The target is a bacterial flavodoxin domain-containing protein: MKTAIVYASVHHGNTKKIIDEIAKTKDVELIDATQTVEKDLSEYDLIGFASGVYGGKFHQSVLKFASVNLTDNKNVFLICTYGGRPVFKSIEQVIAYKHDNIVGRFSCKGFDTFGPFKLIGGVSKGHPDEKDLAAAVEFYNGLTEQPVFLK

The starting binder is a nanobody: QVQLVETGGGLVQPGGSLRLSCTASGFSLYYGIMNWVRQAPGKGLEWLSGIIGNGGNTYYADSVKGRFTISRDNAKNTLYLQMNSLQPDDTAVYFCAKGVLTYSRIRLRLYLDIWGQGTQVTVSS

Predicted starting complex, target first:
């Protein structure tokens, strides 16, 4: 089984912290959507899309990567780091257009100094923290091995 | 368009066996969390069984453990429920359902978001 996580992580590295923790113990390939526009996704059994919130959306590089490279009948999961609230709609619209299957959604707070948050020195300083990182690994394991909820 | 279709229901005598099938189209059963749920006449939904990951881990409600077996055939994109030692109180509409794993804030939850139409199983002498 092979997993790719397509990501964009800018400024404070919030998203990168999450996906790096997953990749430490799992056979997961990380694809930086800000550096790679085209990639054949046919070899991956599970595809993740990970981003912070940029103007109420996933980063445009992740949205474009999904639009260009996803084909139908894929299993996908989503990771969102946020300052205010999580948003999935932008990436979900791309996935729905491709007729792919969302099998999971993960969100957690991350340090955010965007827009008005800059005036107060940011929000969610210290996030993602160790609990957030452990939760991300538990989430990924639940997609592939053990759902915590079913017990 | 995603779809789940259950087949294999019917009338069976007490002590008998049935195998239910659930065929998926528009998505792959290989990943994610697939489940069997039933609804007896005048009752609420009862979760019965789940299969998770690439086919390794299976889970059962106590009421069916040892009698029911969940499995899948990835080549046919089909989920199965083998039901043995059936009794009249197993009479129900049986559904297959796809789960979506969600984490936000402090809780990991399984949410069943796509359901089949169901297949009737009747256990009667």
């Amino acid at each position: 089984m092979k997993t790719a996580i397509v990501y964009a992580s800018v400024h404070h590295g919030n998203t990168k912290k999450i996906i790096d923790e997953i990749a430490k113990t799992k056979d997961v390939e990380l694809i930086d959507a800000t550096q790679t526009v085209e990639k054949d996704l046919s070899e991956y059994d599970l595809i993740g899309f990970a981003s912070g919130v940029y103007g109420g959306k996933f980063h445009q590089s992740v949205l474009k990567f999904a639009s260009v490279n996803l084909t139908d009948n894929k299993n996908v999961f989503l990771i969102c780091t946020y300052g205010g609230r999580p948003v999935f709609k932008s990436i979900e619209q791309v996935i729905a257009y491709k007729h792919d299957n969302i099998v999971g959604r993960f969100s957690c707070k991350g340090f955010d100094t965007f827009g008005p948050f800059k005036l107060i020195g940011g929000v969610s300083k210290g996030h993602p923290d160790e609990k957030d990182l452990a939760a991300a690994v538990e989430f990924y394991n639940g997609l592939t091995e053990q759902p915590v909820f079913l017990k | 368009q995603v779809q789940l279709v259950e087949t294999g229901g019917g009338l069976v005598q007490p002590g008998g066996s049935l195998r239910l099938s659930c065929t998926a189209s528009g998505f792959s059963l290989y990943y994610g969390i697939m489940n069997w749920v039933r609804q007896a006449p005048g009752k609420g939904l009862e979760w019965l069984s789940g299969i998770i990951g690439n086919g390794g881990n299976t889970y059962y409600a106590d009421s069916v453990k040892g009698r029911f077996t969940i499995s899948r055939d990835n080549a046919k994109n089909t989920l199965y429920l083998q039901m043995n030692s059936l009794q009249p109180d197993d009479t129900a509409v049986y559904f297959c359902a796809k789960g979506v794993l969600t984490y936000s804030r402090i809780r990991l939850r399984l949410y069943l978001d796509i359901w089949g139409q169901g297949t009737q199983v009747t256990v009667s002498s």

The site spans a target strand around R105, a helix around F139 and the tail from P147 to L150. The binder's CDR3 pairs with the strand and lies against the helix, while CDR2 meets the tail and CDR1 touches target N75. Numbering is sequential along each chain, not by an antibody scheme. All structures and outcomes here are computed, not measured.

Problem: What happens when binder replacements I52Y in CDR2 and T102D in CDR3 are combined?

Solution: The pair is predicted to be neutral, so the starting design remains the baseline. Y52 keeps isoleucine's contact with target P147 and adds V148, while position 102 only grazes target R105 either way. The separate effects are unknown.

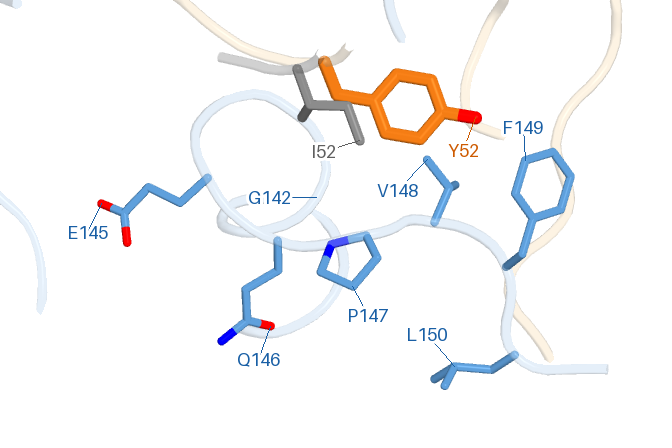
Binder I52Y is shown with the old side chain gray, the new one orange and target residues, including P147 and V148, blue. Dashes in these pictures mark polar contacts in a single prediction; only those that persist from model to model count as bonds in the text.

Problem: How does Y30N in CDR1 fare?

Solution: It ranks better and becomes the baseline. Neither tyrosine nor the smaller asparagine makes a consistent target contact here, so the contacts leave the gain unexplained.

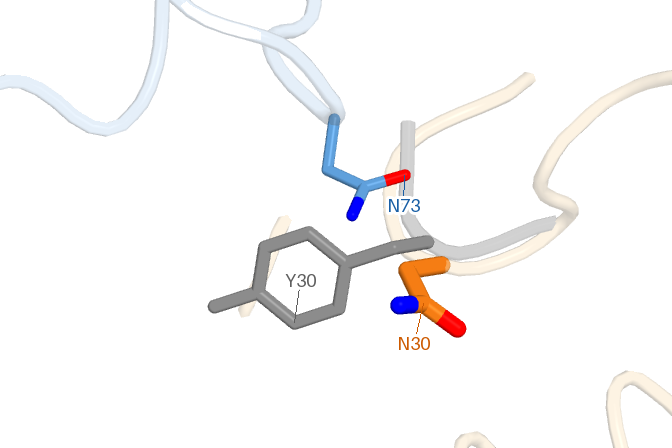
Y30N appears near target N73, with the old binder overlaid on the new pose.

Problem: What does L101D do in CDR3?

Solution: Predicted binding is far weaker, and leucine stays. Binder L101 forms backbone-to-backbone hydrogen bonds with target V103 and R105 and nestles against F139, G142 and L143. The aspartate variant cannot be placed reliably, plausibly because burying a charge in this nonpolar patch is costly.

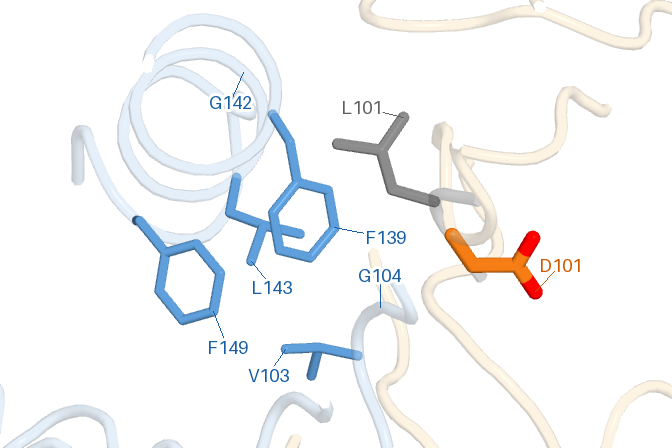
L101D is shown with target V103, F139, G142 and L143.

Problem: What follows from Y31G in CDR1?

Solution: The calculation favors it, and it is carried forward. Tyrosine rests against target N75, whereas glycine merely brushes M1, N75 and L143. However, binder N30 gains a backbone hydrogen bond to target N75, and binder N35 and W47 reach target F149. Removing the ring may let the nanobody settle differently.

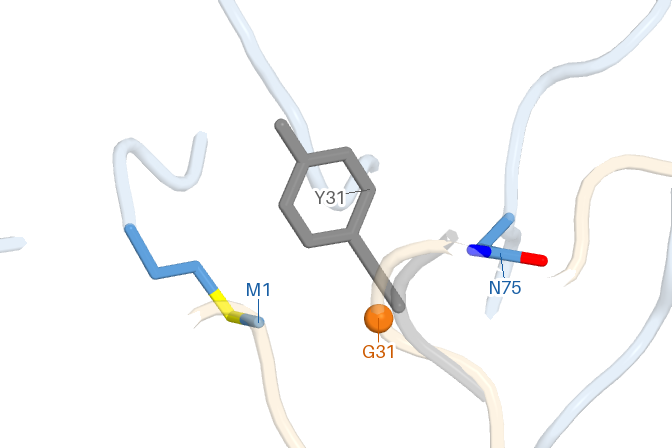
Y31G appears beside target M1 and N75, with the old binder overlaid on the new pose.

Problem: How do N54S in CDR2 and T102R in CDR3 perform together?

Solution: They rank far worse and are dropped. Binder N54 touches target M1 and hydrogen-bonds to D45, which the shorter serine scarcely reaches. Position 102 still only skims target R105, and binder F27, N35 and I52 each lose a contact. The missing hydrogen bond may matter, but this round isolates neither replacement.

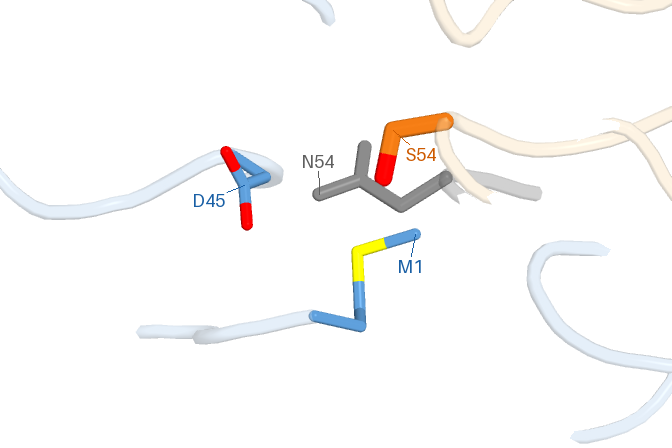
N54S is shown with target M1 and D45.

Problem: What is the effect of L101W in CDR3?

Solution: It is inferior by the score, leaving the baseline unchanged. Tryptophan preserves the strand pairing and helix contacts but trades target V148 for P147. Binder F27 loses target N101, and binder N35 and I52 lose target F149, suggesting that the bulky ring shifts the wider interface.

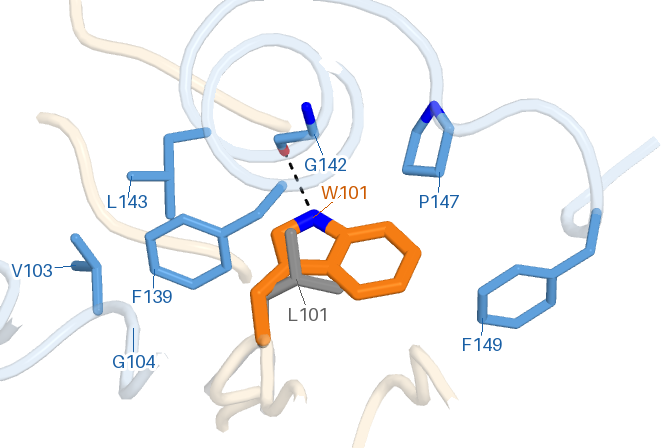
L101W is shown among target F139, G142, L143 and P147.

Problem: Where does M34V in CDR1 rank?

Solution: It ranks about level with the baseline and is not kept. Methionine has only a glancing contact with target F149, and valine has no persistent one. Binder N35, W47 and I52 lose some packing against the target's tail, apparently at little cost.

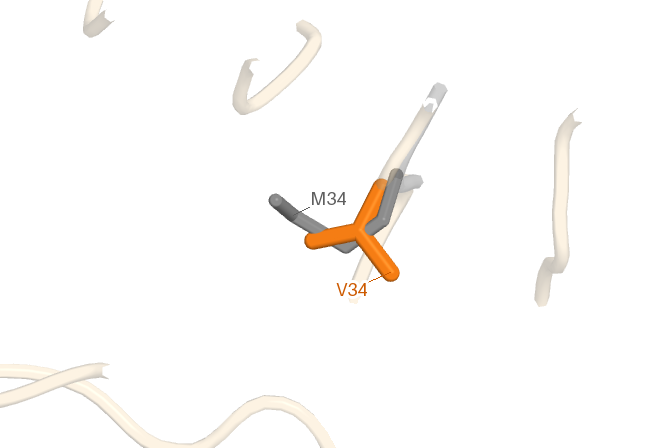
M34V is shown with no target residue close enough to draw.

Problem: How does the calculation treat L101E in CDR3?

Solution: It is strongly disfavored, so leucine remains. Leucine's defined seat between the target's strand and helix gives way to an uncertain binding arrangement. Glutamate is longer than aspartate but probably pays a similar penalty for bringing charge into nonpolar surroundings.

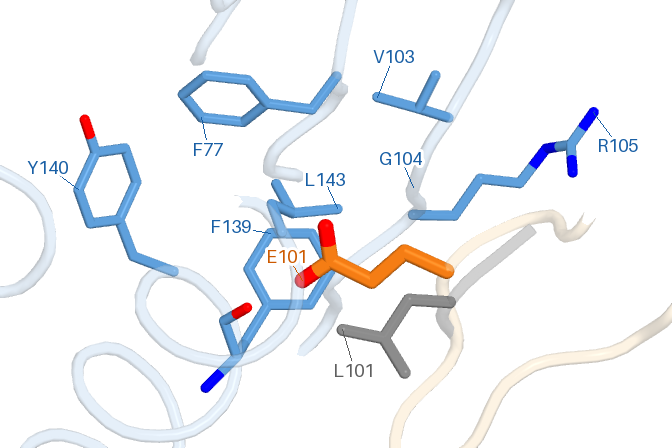
The L101E variant is overlaid on the earlier design's pose, near target V103, F139 and L143.

Problem: What comes of K98T in CDR3?

Solution: Predicted binding is essentially unchanged, and the baseline keeps lysine. K98 lies against target N101 and hydrogen-bonds to it and to the I102 backbone. Threonine loses these contacts, and the bond from binder N54 to target D45 also disappears. Such polar bonds may add little because water competes for them.

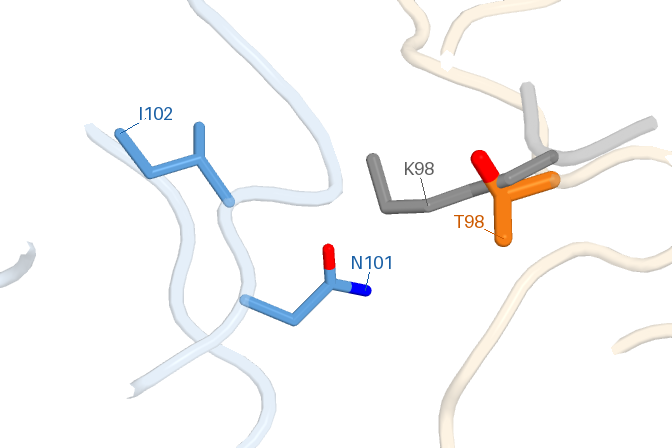
K98T is shown with target N101 and I102.

Problem: How does I106G in CDR3 compare with the baseline?

Solution: It is predicted to be beneficial and is adopted. Isoleucine has no lasting target contact, while glycine lightly touches target K131. Binder Y103 gains a hydrogen bond to target D132, although some packing on target F149 and L150 is lost. Glycine may allow a more comfortable loop shape.

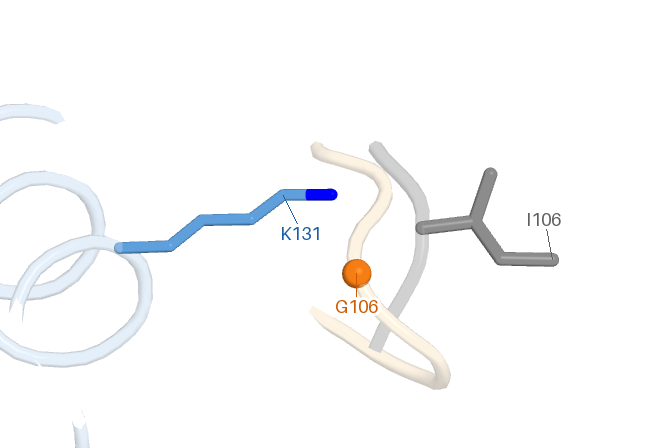
I106G is shown beside target K131.

Problem: What results from pairing Y59N in CDR2 with Y103F in CDR3?

Solution: The pair is superior by the score, and both enter the baseline. N59 retains packing against target P147 and F149, while its hydrogen bond moves from the backbone of E145 to that of P147. F103, lacking the hydroxyl, loses the bond to target D132 but still pairs with R105 and S107 and contacts F106 and A135. Binder I33, W47 and N57 gain contacts too. Neither replacement can be credited alone.

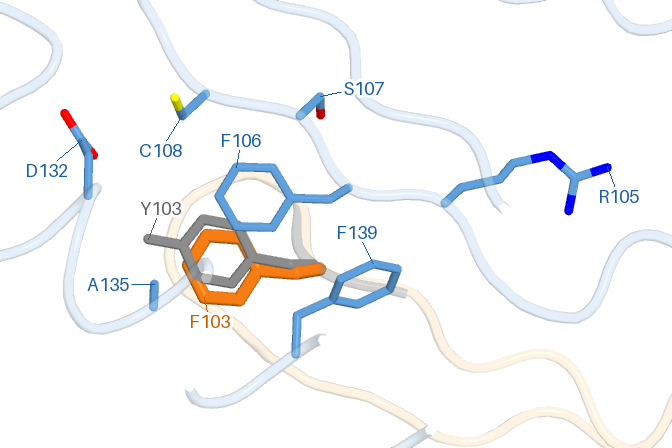
Y103F is shown with target R105, F106, S107, D132 and A135.

Problem: What happens with N30S in CDR1 plus N59Y in CDR2?

Solution: Together they are predicted to be strongly deleterious, so both asparagines stay. In this baseline, binder N30 touches and hydrogen-bonds to target D45; serine keeps only the backbone bond to target N75. Y59 bonds to the backbone of target E145 instead of P147, and binder S28, I52 and N57 lose contacts. Either replacement, or both, could be responsible.

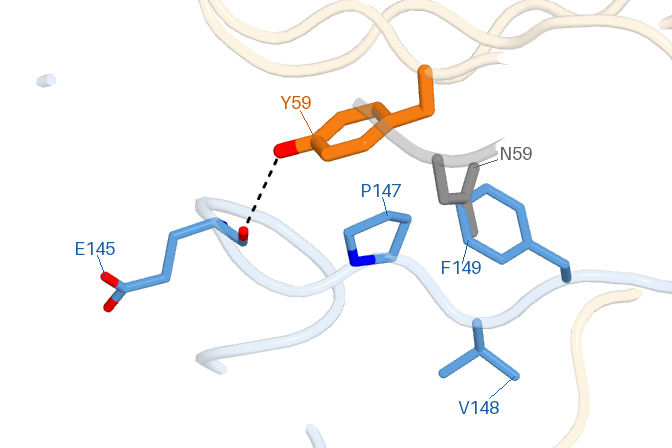
N59Y is shown with target E145, P147 and F149.

Problem: How does L101Y in CDR3 turn out?

Solution: It ranks far worse and is set aside. Tyrosine keeps leucine's contacts, adds target P147 and hydrogen-bonds to the backbones of G142 and V148. Yet binder I52 loses target Q146, and binder N59 loses its hold on target P147. The larger ring seems to gain its contacts at CDR2's expense.

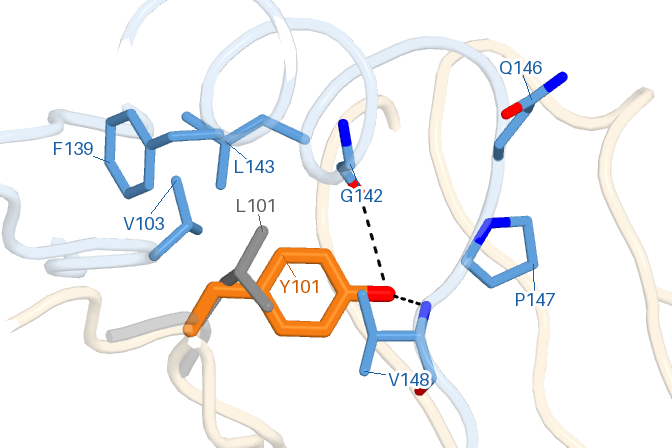
L101Y is shown among target F139, G142, P147 and V148.

Problem: What does I52M do in CDR2?

Solution: Predicted binding is much weaker, so isoleucine is retained. I52 now contacts the whole target stretch from L143 to P147, whereas methionine reaches only Q146 and P147. Binder N54 picks up target M1, but binder I33 and N57 lose contacts. A branched side chain may fit this helix end better than a flexible, linear one.

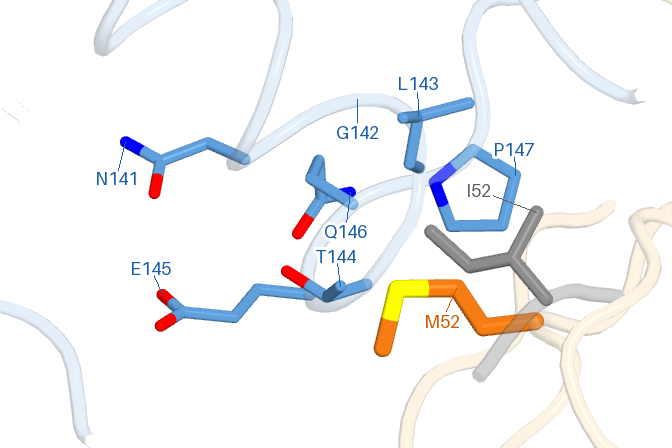
I52M is shown along target L143 through P147.

Problem: What is the outcome of N30D in CDR1?

Solution: It is disfavored by the calculation, and the baseline stands. The backbone bond to target N75 survives, but asparagine's hydrogen bond to target D45 gives way to two neighboring negative charges. Since the side chains are similar in shape, repulsion and the lost hydrogen-bond donor are the likely causes.

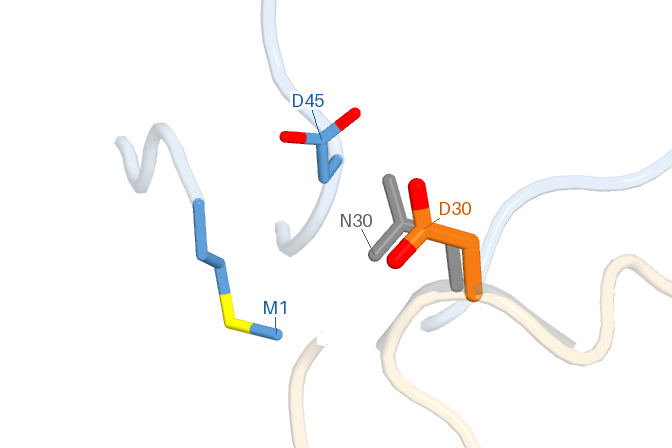
N30D is shown with target M1 and D45.

The best design of the series carries Y30N, Y31G, Y59N, Y103F and I106G. It ranks far better than the start, and its interface is predicted with confidence.

Its sequence is: QVQLVETGGGLVQPGGSLRLSCTASGFSLNGGIMNWVRQAPGKGLEWLSGIIGNGGNTNYADSVKGRFTISRDNAKNTLYLQMNSLQPDDTAVYFCAKGVLTFSRGRLRLYLDIWGQGTQVTVSS

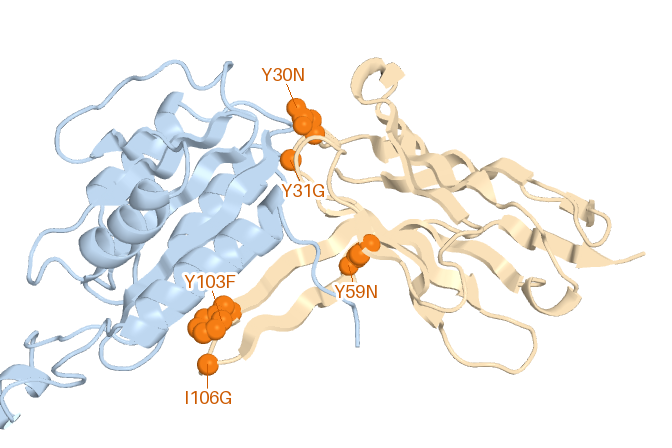
The final complex shows the target in pale blue and the binder in pale orange, with side chains that differ from the start as orange spheres.

Against this target, the predictions favor a CDR3 that pairs its backbone with the strand and sets nonpolar side chains, binder L101, F103 and L108, against the helix. Position 101 prefers leucine to every acidic or aromatic alternative tried. The target's helix end and tail are covered by binder W47, I52, N59, L110 and L112. Branched isoleucine is favored over methionine at 52, while asparagine at 59 and phenylalanine at 103 are supported as a pair.

Elsewhere on the binder, the predictions favor a neutral amide at 30, facing target D45, and glycine in place of the bulky residues at 31 and 106. Positions 34 and 98 tolerate the replacements tried. The choices to avoid are negative charge or large rings at 101, an acid at 30, methionine at 52, and the combinations N54S with T102R and N30S with N59Y.